The target is a HEPN domain-containing protein.

Target sequence: MKDRLAAANEWFERGDRDFDAAQLLNDEHFYTDVIAVHLQQAIEKYLKGFLVLHGIKPPRIHDLDVLLNRASEIAPDLYEPFIDLCEKATRYYLDERYPPGPPVEYSREEIGADLDLTWELVRTLREMVRRYGEE

Starting minibinder sequence: SPMTIEELDKAIKDLIHEALKLIREAEKWPSSDPRAQALLLQASRKLQKAYRYLRMMKAAPGGDDPENVRKGRALKRDIEAAERDYDRARQ

A model of the two together, with the target as the first chain:
Amino acid sequence: MKDRLAAANEWFERGDRDFDAAQLLNDEHFYTDVIAVHLQQAIEKYLKGFLVLHGIKPPRIHDLDVLLNRASEIAPDLYEPFIDLCEKATRYYLDERYPPGPPVEYSREEIGADLDLTWELVRTLREMVRRYGEE
Amino acid sequence: SPMTIEELDKAIKDLIHEALKLIREAEKWPSSDPRAQALLLQASRKLQKAYRYLRMMKAAPGGDDPENVRKGRALKRDIEAAERDYDRARQ
């Protein structure tokens, strides 16, 4: 119970590191492919933290749509707002790791929108963690 | 060069103040109005940055000192209050 809360918060703290990196790099107009990787990593860690909170051992995967599907079995309202983000961001990890020719460049408008939506995911999950800690 | 705890404290307070101004301005319009939505998005981004600075403040030299831990908790409460105002303005 409290052990799961502590473990979930460790995942959230690691997610915060990646999210903060993505925000800082975006503020500095850094390479969008690098920003995108940090964004994918943040979402992965937040979703894994949510699963740990509910006693589920997080699978060793980077597929955010799979993680979101598992989280949505617990909290169905997560699916519709965030599934498109998770499907898109899953590719950010894969595209960065194995370069065919030049690095992929994403639009700054698209990256900015993804950051905004990720923030809404973070707020949603943090509220669920907060309510869990109160019960 | 890294920001000091004093610089971070001031920056967080400024971000909260700016976010609250944006939220109050957005409240002059229906929540469905694009002007309100744009203002609320700007406020949300300032609160995002405030949380990032709060984490930097905890990690800075002296961040574990009891005085600075108390400052950080107070700032966190202020950010959370601004988020509640943000959520109300969106309804």

All structures here were computed rather than measured, so read every effect on binding as a prediction.

## Mutant 1: R55→Y

The mutation R55→Y, in the binder's second helix, was predicted to be very harmful. In the starting design, R55 packed against the target's D16 and formed salt bridges with D16 and D20. With tyrosine there, the binder could not be placed reliably on the target. These acidic residues probably need a positively charged partner, which a neutral ring cannot supply. The starting design remained the parent.

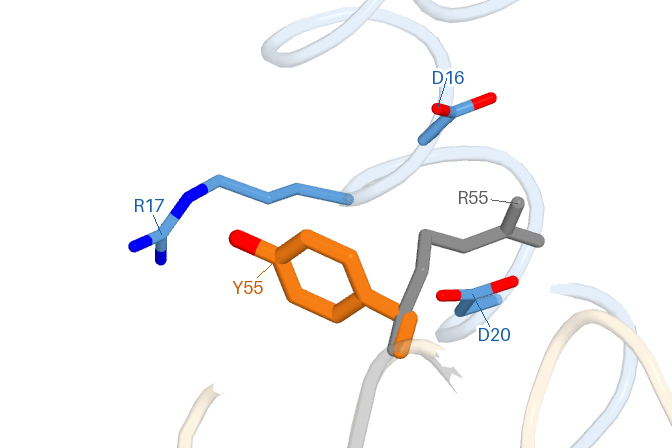
R55→Y overlaid on the parent's pose, with the old side chain in gray, the new one in orange and target residues D16, R17 and D20 in blue. In every panel, a dashed line is a polar contact in that particular model; only those that persist from model to model count as bonds in the text.

## Mutant 2: R45→E

The calculation strongly disfavored R45→E, also in helix 2. The parent's arginine made a salt bridge with the target's D116, whereas the mutant had no trustworthy bound arrangement. Reversing the charge likely turned an attraction into a repulsion, and arginine stayed.

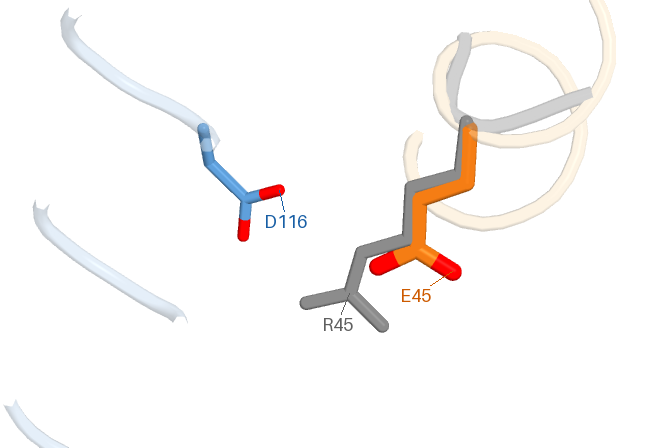
R45→E overlaid on the parent's pose, beside target residue D116.

## Mutant 3: E83→L

In helix 3, E83→L was predicted to be helpful. Glutamate had formed a salt bridge with the target's R123, while leucine packed against both R123 and W119. Covering the tryptophan ring and the arginine's hydrocarbon stem apparently outweighed the lost charge pair, even though the binder's Y51 and Y86 stopped packing against target R126 and R123, respectively. This mutant became the parent.

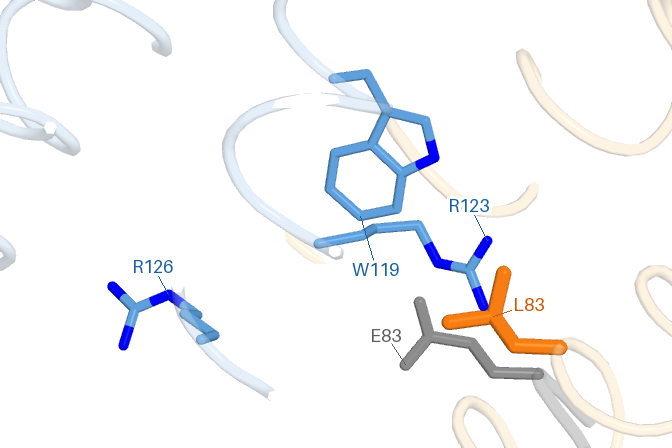
E83→L with target residues W119, R123 and R126.

## Mutant 4: R84→A

The neighboring mutation R84→A gave a design superior by the score. Neither arginine nor alanine made a lasting contact with the target, so the contacts do not explain the gain. Alanine's preference for helices may have played a part, but that is a guess. A84 was carried forward with L83.

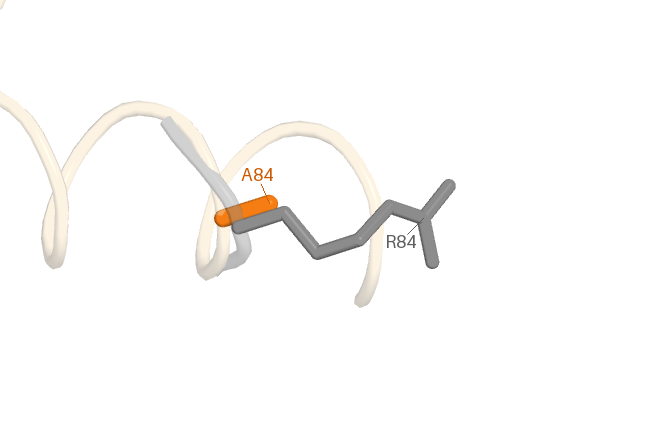
R84→A, with no target residue near enough to be drawn.

## Mutant 5: Q48→R

Back in helix 2, Q48→R was favored by the calculation. Glutamine had hydrogen-bonded to the target's Q23 and D116 and rested against W119. Arginine kept the Q23 bond and the W119 packing, formed a salt bridge with D116, and reached target F19 and L115, hydrogen-bonding to the latter's backbone. The binder's S44 also picked up a hydrogen bond to W119.

Arginine seems suited to this mixed surface because its long stem can lie along nonpolar groups while its charged tip meets an acid. R48 joined the parent.

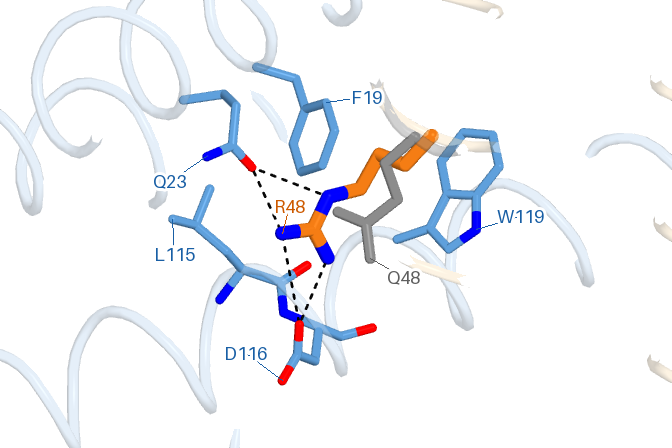
Q48→R among target residues F19, Q23, L115, D116 and W119.

## Mutant 6: R52→H

One helical turn along, R52→H was predicted to be harmless, though it brought no gain. Histidine preserved the packing against the target's D20 and exchanged arginine's salt bridge with D27 for a hydrogen bond to Q23. The hydrogen bonds from binder S44 to target W119 and from binder R48 to the L115 backbone disappeared. The changes appeared to cancel, and the parent was left as it was.

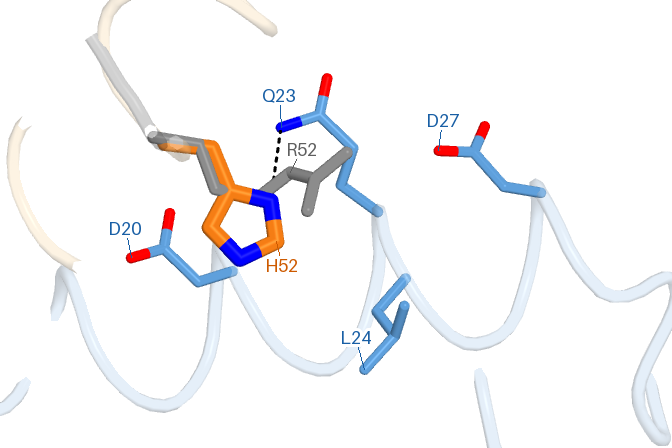
R52→H with target residues D20, Q23, L24 and D27.

## Mutant 7: R52→V

At the same position, R52→V was superior to the parent by the score. Valine gave up the salt bridge with the target's D27 but nestled against D20, Q23 and L24. Nearby, the binder's R55 gained packing against D20, and its M56 against L24.

The S44 and R48 hydrogen bonds lost with histidine were lost here too, so the advantage plausibly came from a compact, nonpolar side chain letting the helices fit more snugly. V52 was kept.

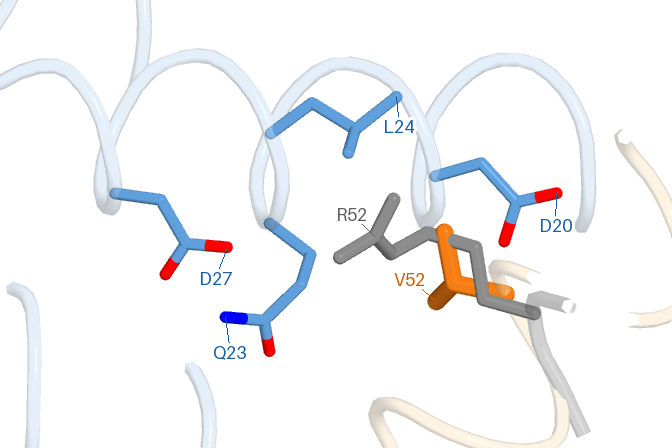
R52→V with target residues D20, Q23, L24 and D27.

## Mutant 8: R48→V

R48→V was heavily disfavored by the calculation. The parent's arginine packed against target F19, L115 and W119, hydrogen-bonded to Q23 and paired with D116. The valine mutant yielded no dependable model of the complex. A short, branched side chain presumably lacked both the reach and the polar groups for this site, so R48 was retained.

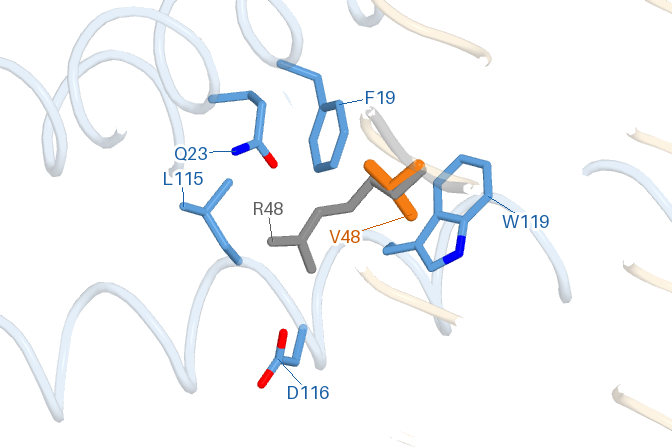
R48→V overlaid on the parent's pose, with target residues F19, Q23, L115, D116 and W119.

## Mutant 9: R45→A

Trimming a helix 2 side chain with R45→A was predicted to be harmful. The salt bridge to the target's D116 vanished, and alanine made no persistent contact in its place. Added packing between binder L83 and target W119 did not make up the difference, and the mutation was dropped. The penalty was smaller than with glutamate, consistent with removing a charge costing less than reversing it.

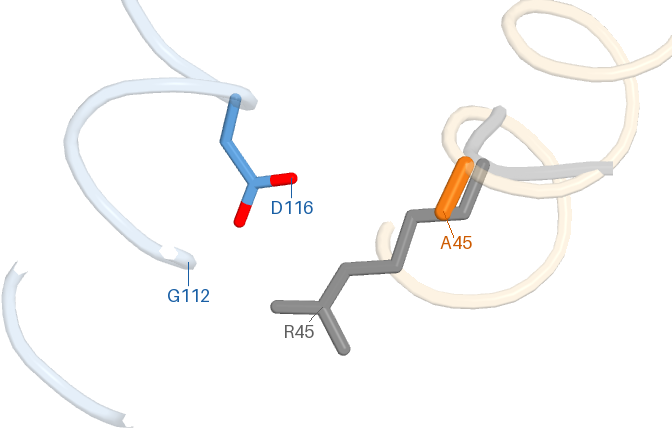
R45→A with target residues G112 and D116.

## Mutant 10: R48→M

By the score, R48→M was far inferior to the parent. Methionine still lay against the target's F19 and W119, but it lost the L115 packing, the Q23 hydrogen bond and the D116 salt bridge. New packing of binder R45 against D116 and binder L83 against W119 did not rescue it. A long, greasy side chain was apparently not enough without a polar tip, and the parent kept its arginine.

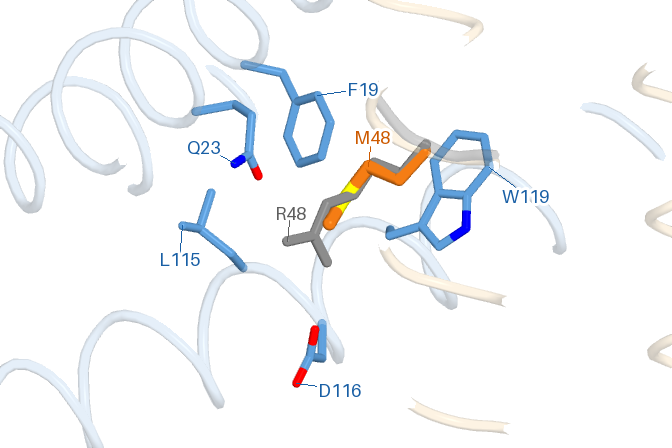
R48→M among target residues F19, Q23, L115, D116 and W119.

## Mutant 11: R45→Y

R45→Y was predicted to be very harmful. Instead of pairing with the target's D116, tyrosine packed against Q23 and hydrogen-bonded to D27. The binder's R48 and L83 gained packing against target D116 and W119, respectively. Together with the glutamate and alanine results, this suggested that a positive charge beside D116 was worth more than those new contacts. R45 stayed in place.

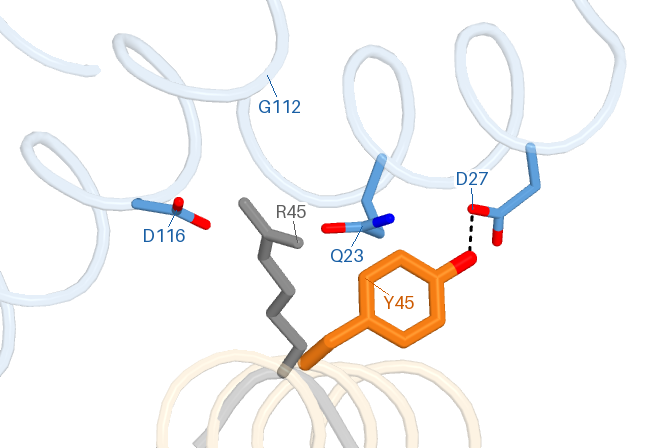
R45→Y with target residues Q23, D27, G112 and D116.

## Mutant 12: R90→A

Near the end of helix 3, R90→A was predicted to be harmless. Arginine had formed a salt bridge with the target's E120 while sitting close to the positively charged target R123. Alanine engaged neither, so an attraction and a repulsion may have been removed together. With no clear gain, the mutation was not adopted.

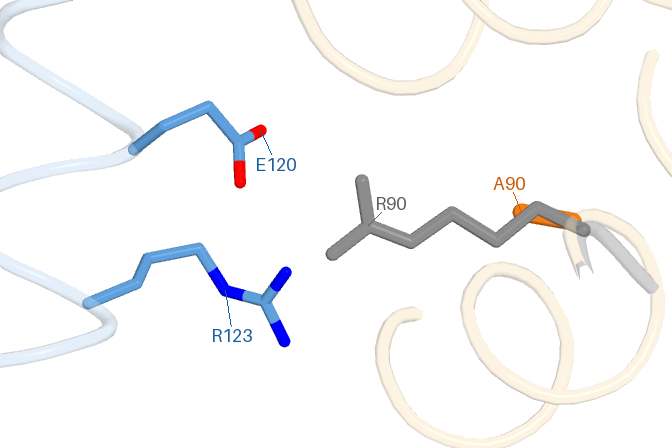
R90→A with target residues E120 and R123.

## Mutant 13: L83→Y

The calculation neither favored nor disfavored L83→Y. In this parent, leucine's only consistent contact was with the target's R123. Tyrosine kept that packing and also lay against W119 and hydrogen-bonded to it. The extra contacts brought no predicted benefit, suggesting that either uncharged side chain covered the patch adequately. Leucine remained.

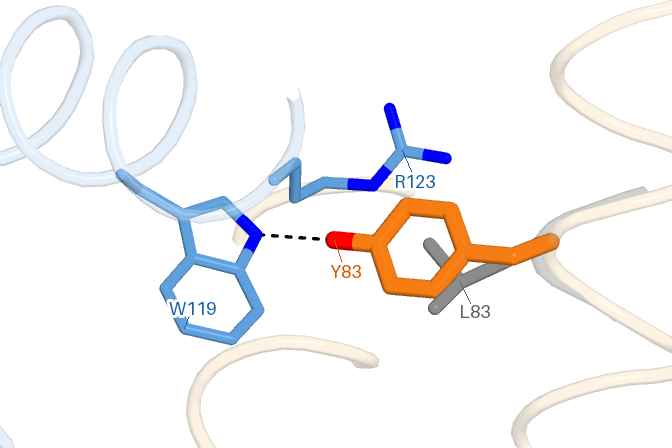
L83→Y with target residues W119 and R123.

## Mutant 14: L41→P

L41→P, in helix 2, came out about level with the parent by the score. Leucine had rested against the target's D116, while proline had no regular contact with the target, implying that this packing contributed little. Proline often disrupts helices, yet it seemed to be tolerated here. The parent was unchanged.

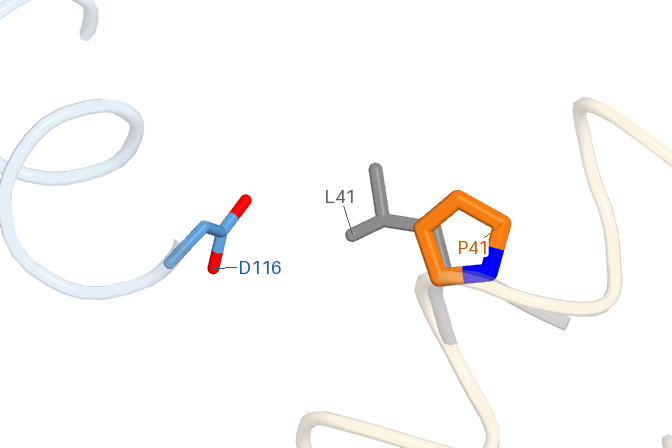
L41→P beside target residue D116.

## Mutant 15: L41→Y

A larger residue at that site, L41→Y, was inferior by the score. Tyrosine packed against the target's D116, as leucine had, and added a hydrogen bond to it, so the contacts alone do not account for the decline. One possibility is that the ring crowded an aspartate already paired with the binder's R45 and R48. L41 was retained.

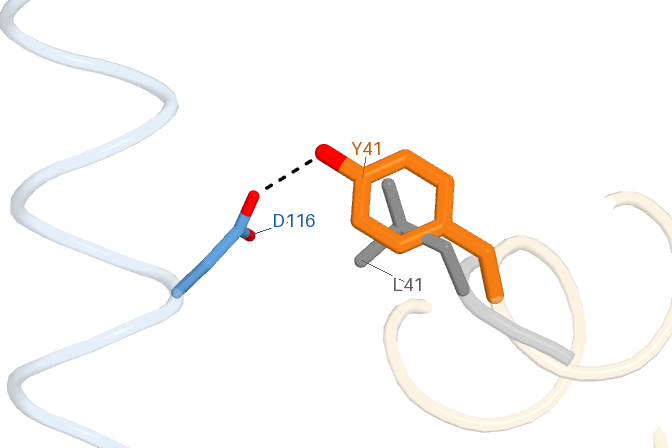
L41→Y beside target residue D116.

## Mutant 16: R55→Q

The calculation strongly disfavored R55→Q, and it was not kept. Arginine had packed against the target's D16 and D20 and formed salt bridges with both, whereas glutamine only grazed D20. Removing a positive charge from the neighborhood of target R126 did not compensate. As with tyrosine, the likely problem was a neutral side chain facing an acidic patch.

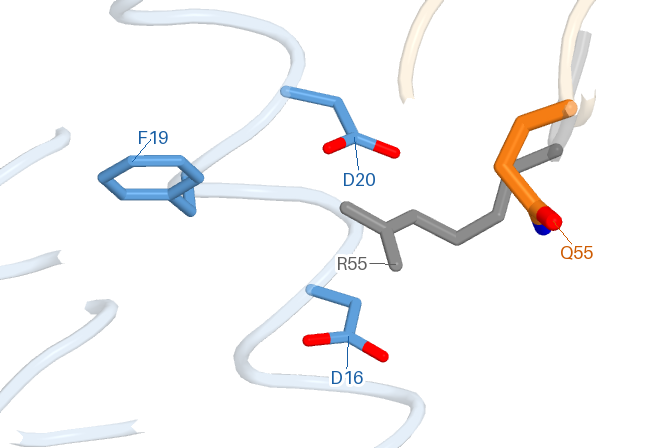
R55→Q with target residues D16, F19 and D20.

## The resulting design

The best design overall was mutant 7, which combined E83→L, R84→A, Q48→R and R52→V. It was far superior to the starting design by the score, and its interface was predicted with confidence.

Final sequence: SPMTIEELDKAIKDLIHEALKLIREAEKWPSSDPRAQALLLQASRKLRKAYVYLRMMKAAPGGDDPENVRKGRALKRDIEAALADYDRARQ

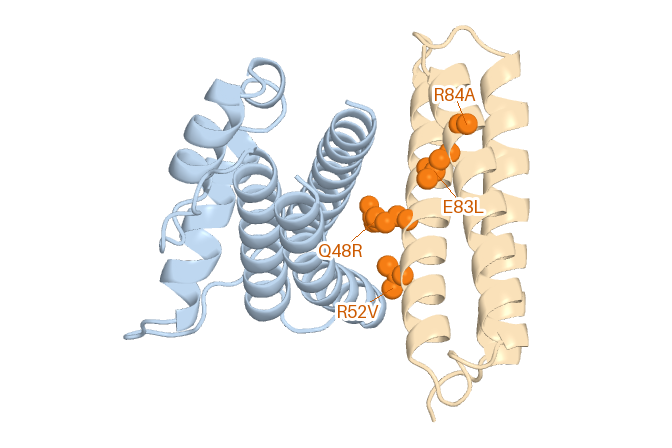
The whole final complex, with the target in pale blue, the binder in pale orange and the side chains that differ from the start as orange spheres.

## What this target wants

Above all, the predictions favored arginines along the binder's helix 2, facing the target's aspartates: R45 and R48 at D116, and R55 at D16 and D20. R48 also hydrogen-bonded to target Q23 and packed against F19, L115 and W119, so that position appeared to need both length and a polar, preferably positive, tip.

Elsewhere, the calculation sometimes preferred packing to a salt bridge. It favored a compact valine at binder position 52, against target D20, Q23 and L24, and leucine or tyrosine at position 83, against target R123. Alanine was preferred at binder position 84 without any lasting target contact. In the final model, binder Y51 and M56 packed against target W119 and L24, and binder K49 and D87 paired with target D27 and R123, though none of these was tested by mutation.

Binder R90 looked dispensable, and position 41 tolerated proline but not tyrosine. The changes most worth avoiding, according to the predictions, were neutral or acidic replacements for the binder's arginines at 45, 48 and 55. Every one tried was predicted to be harmful, even when it made new contacts.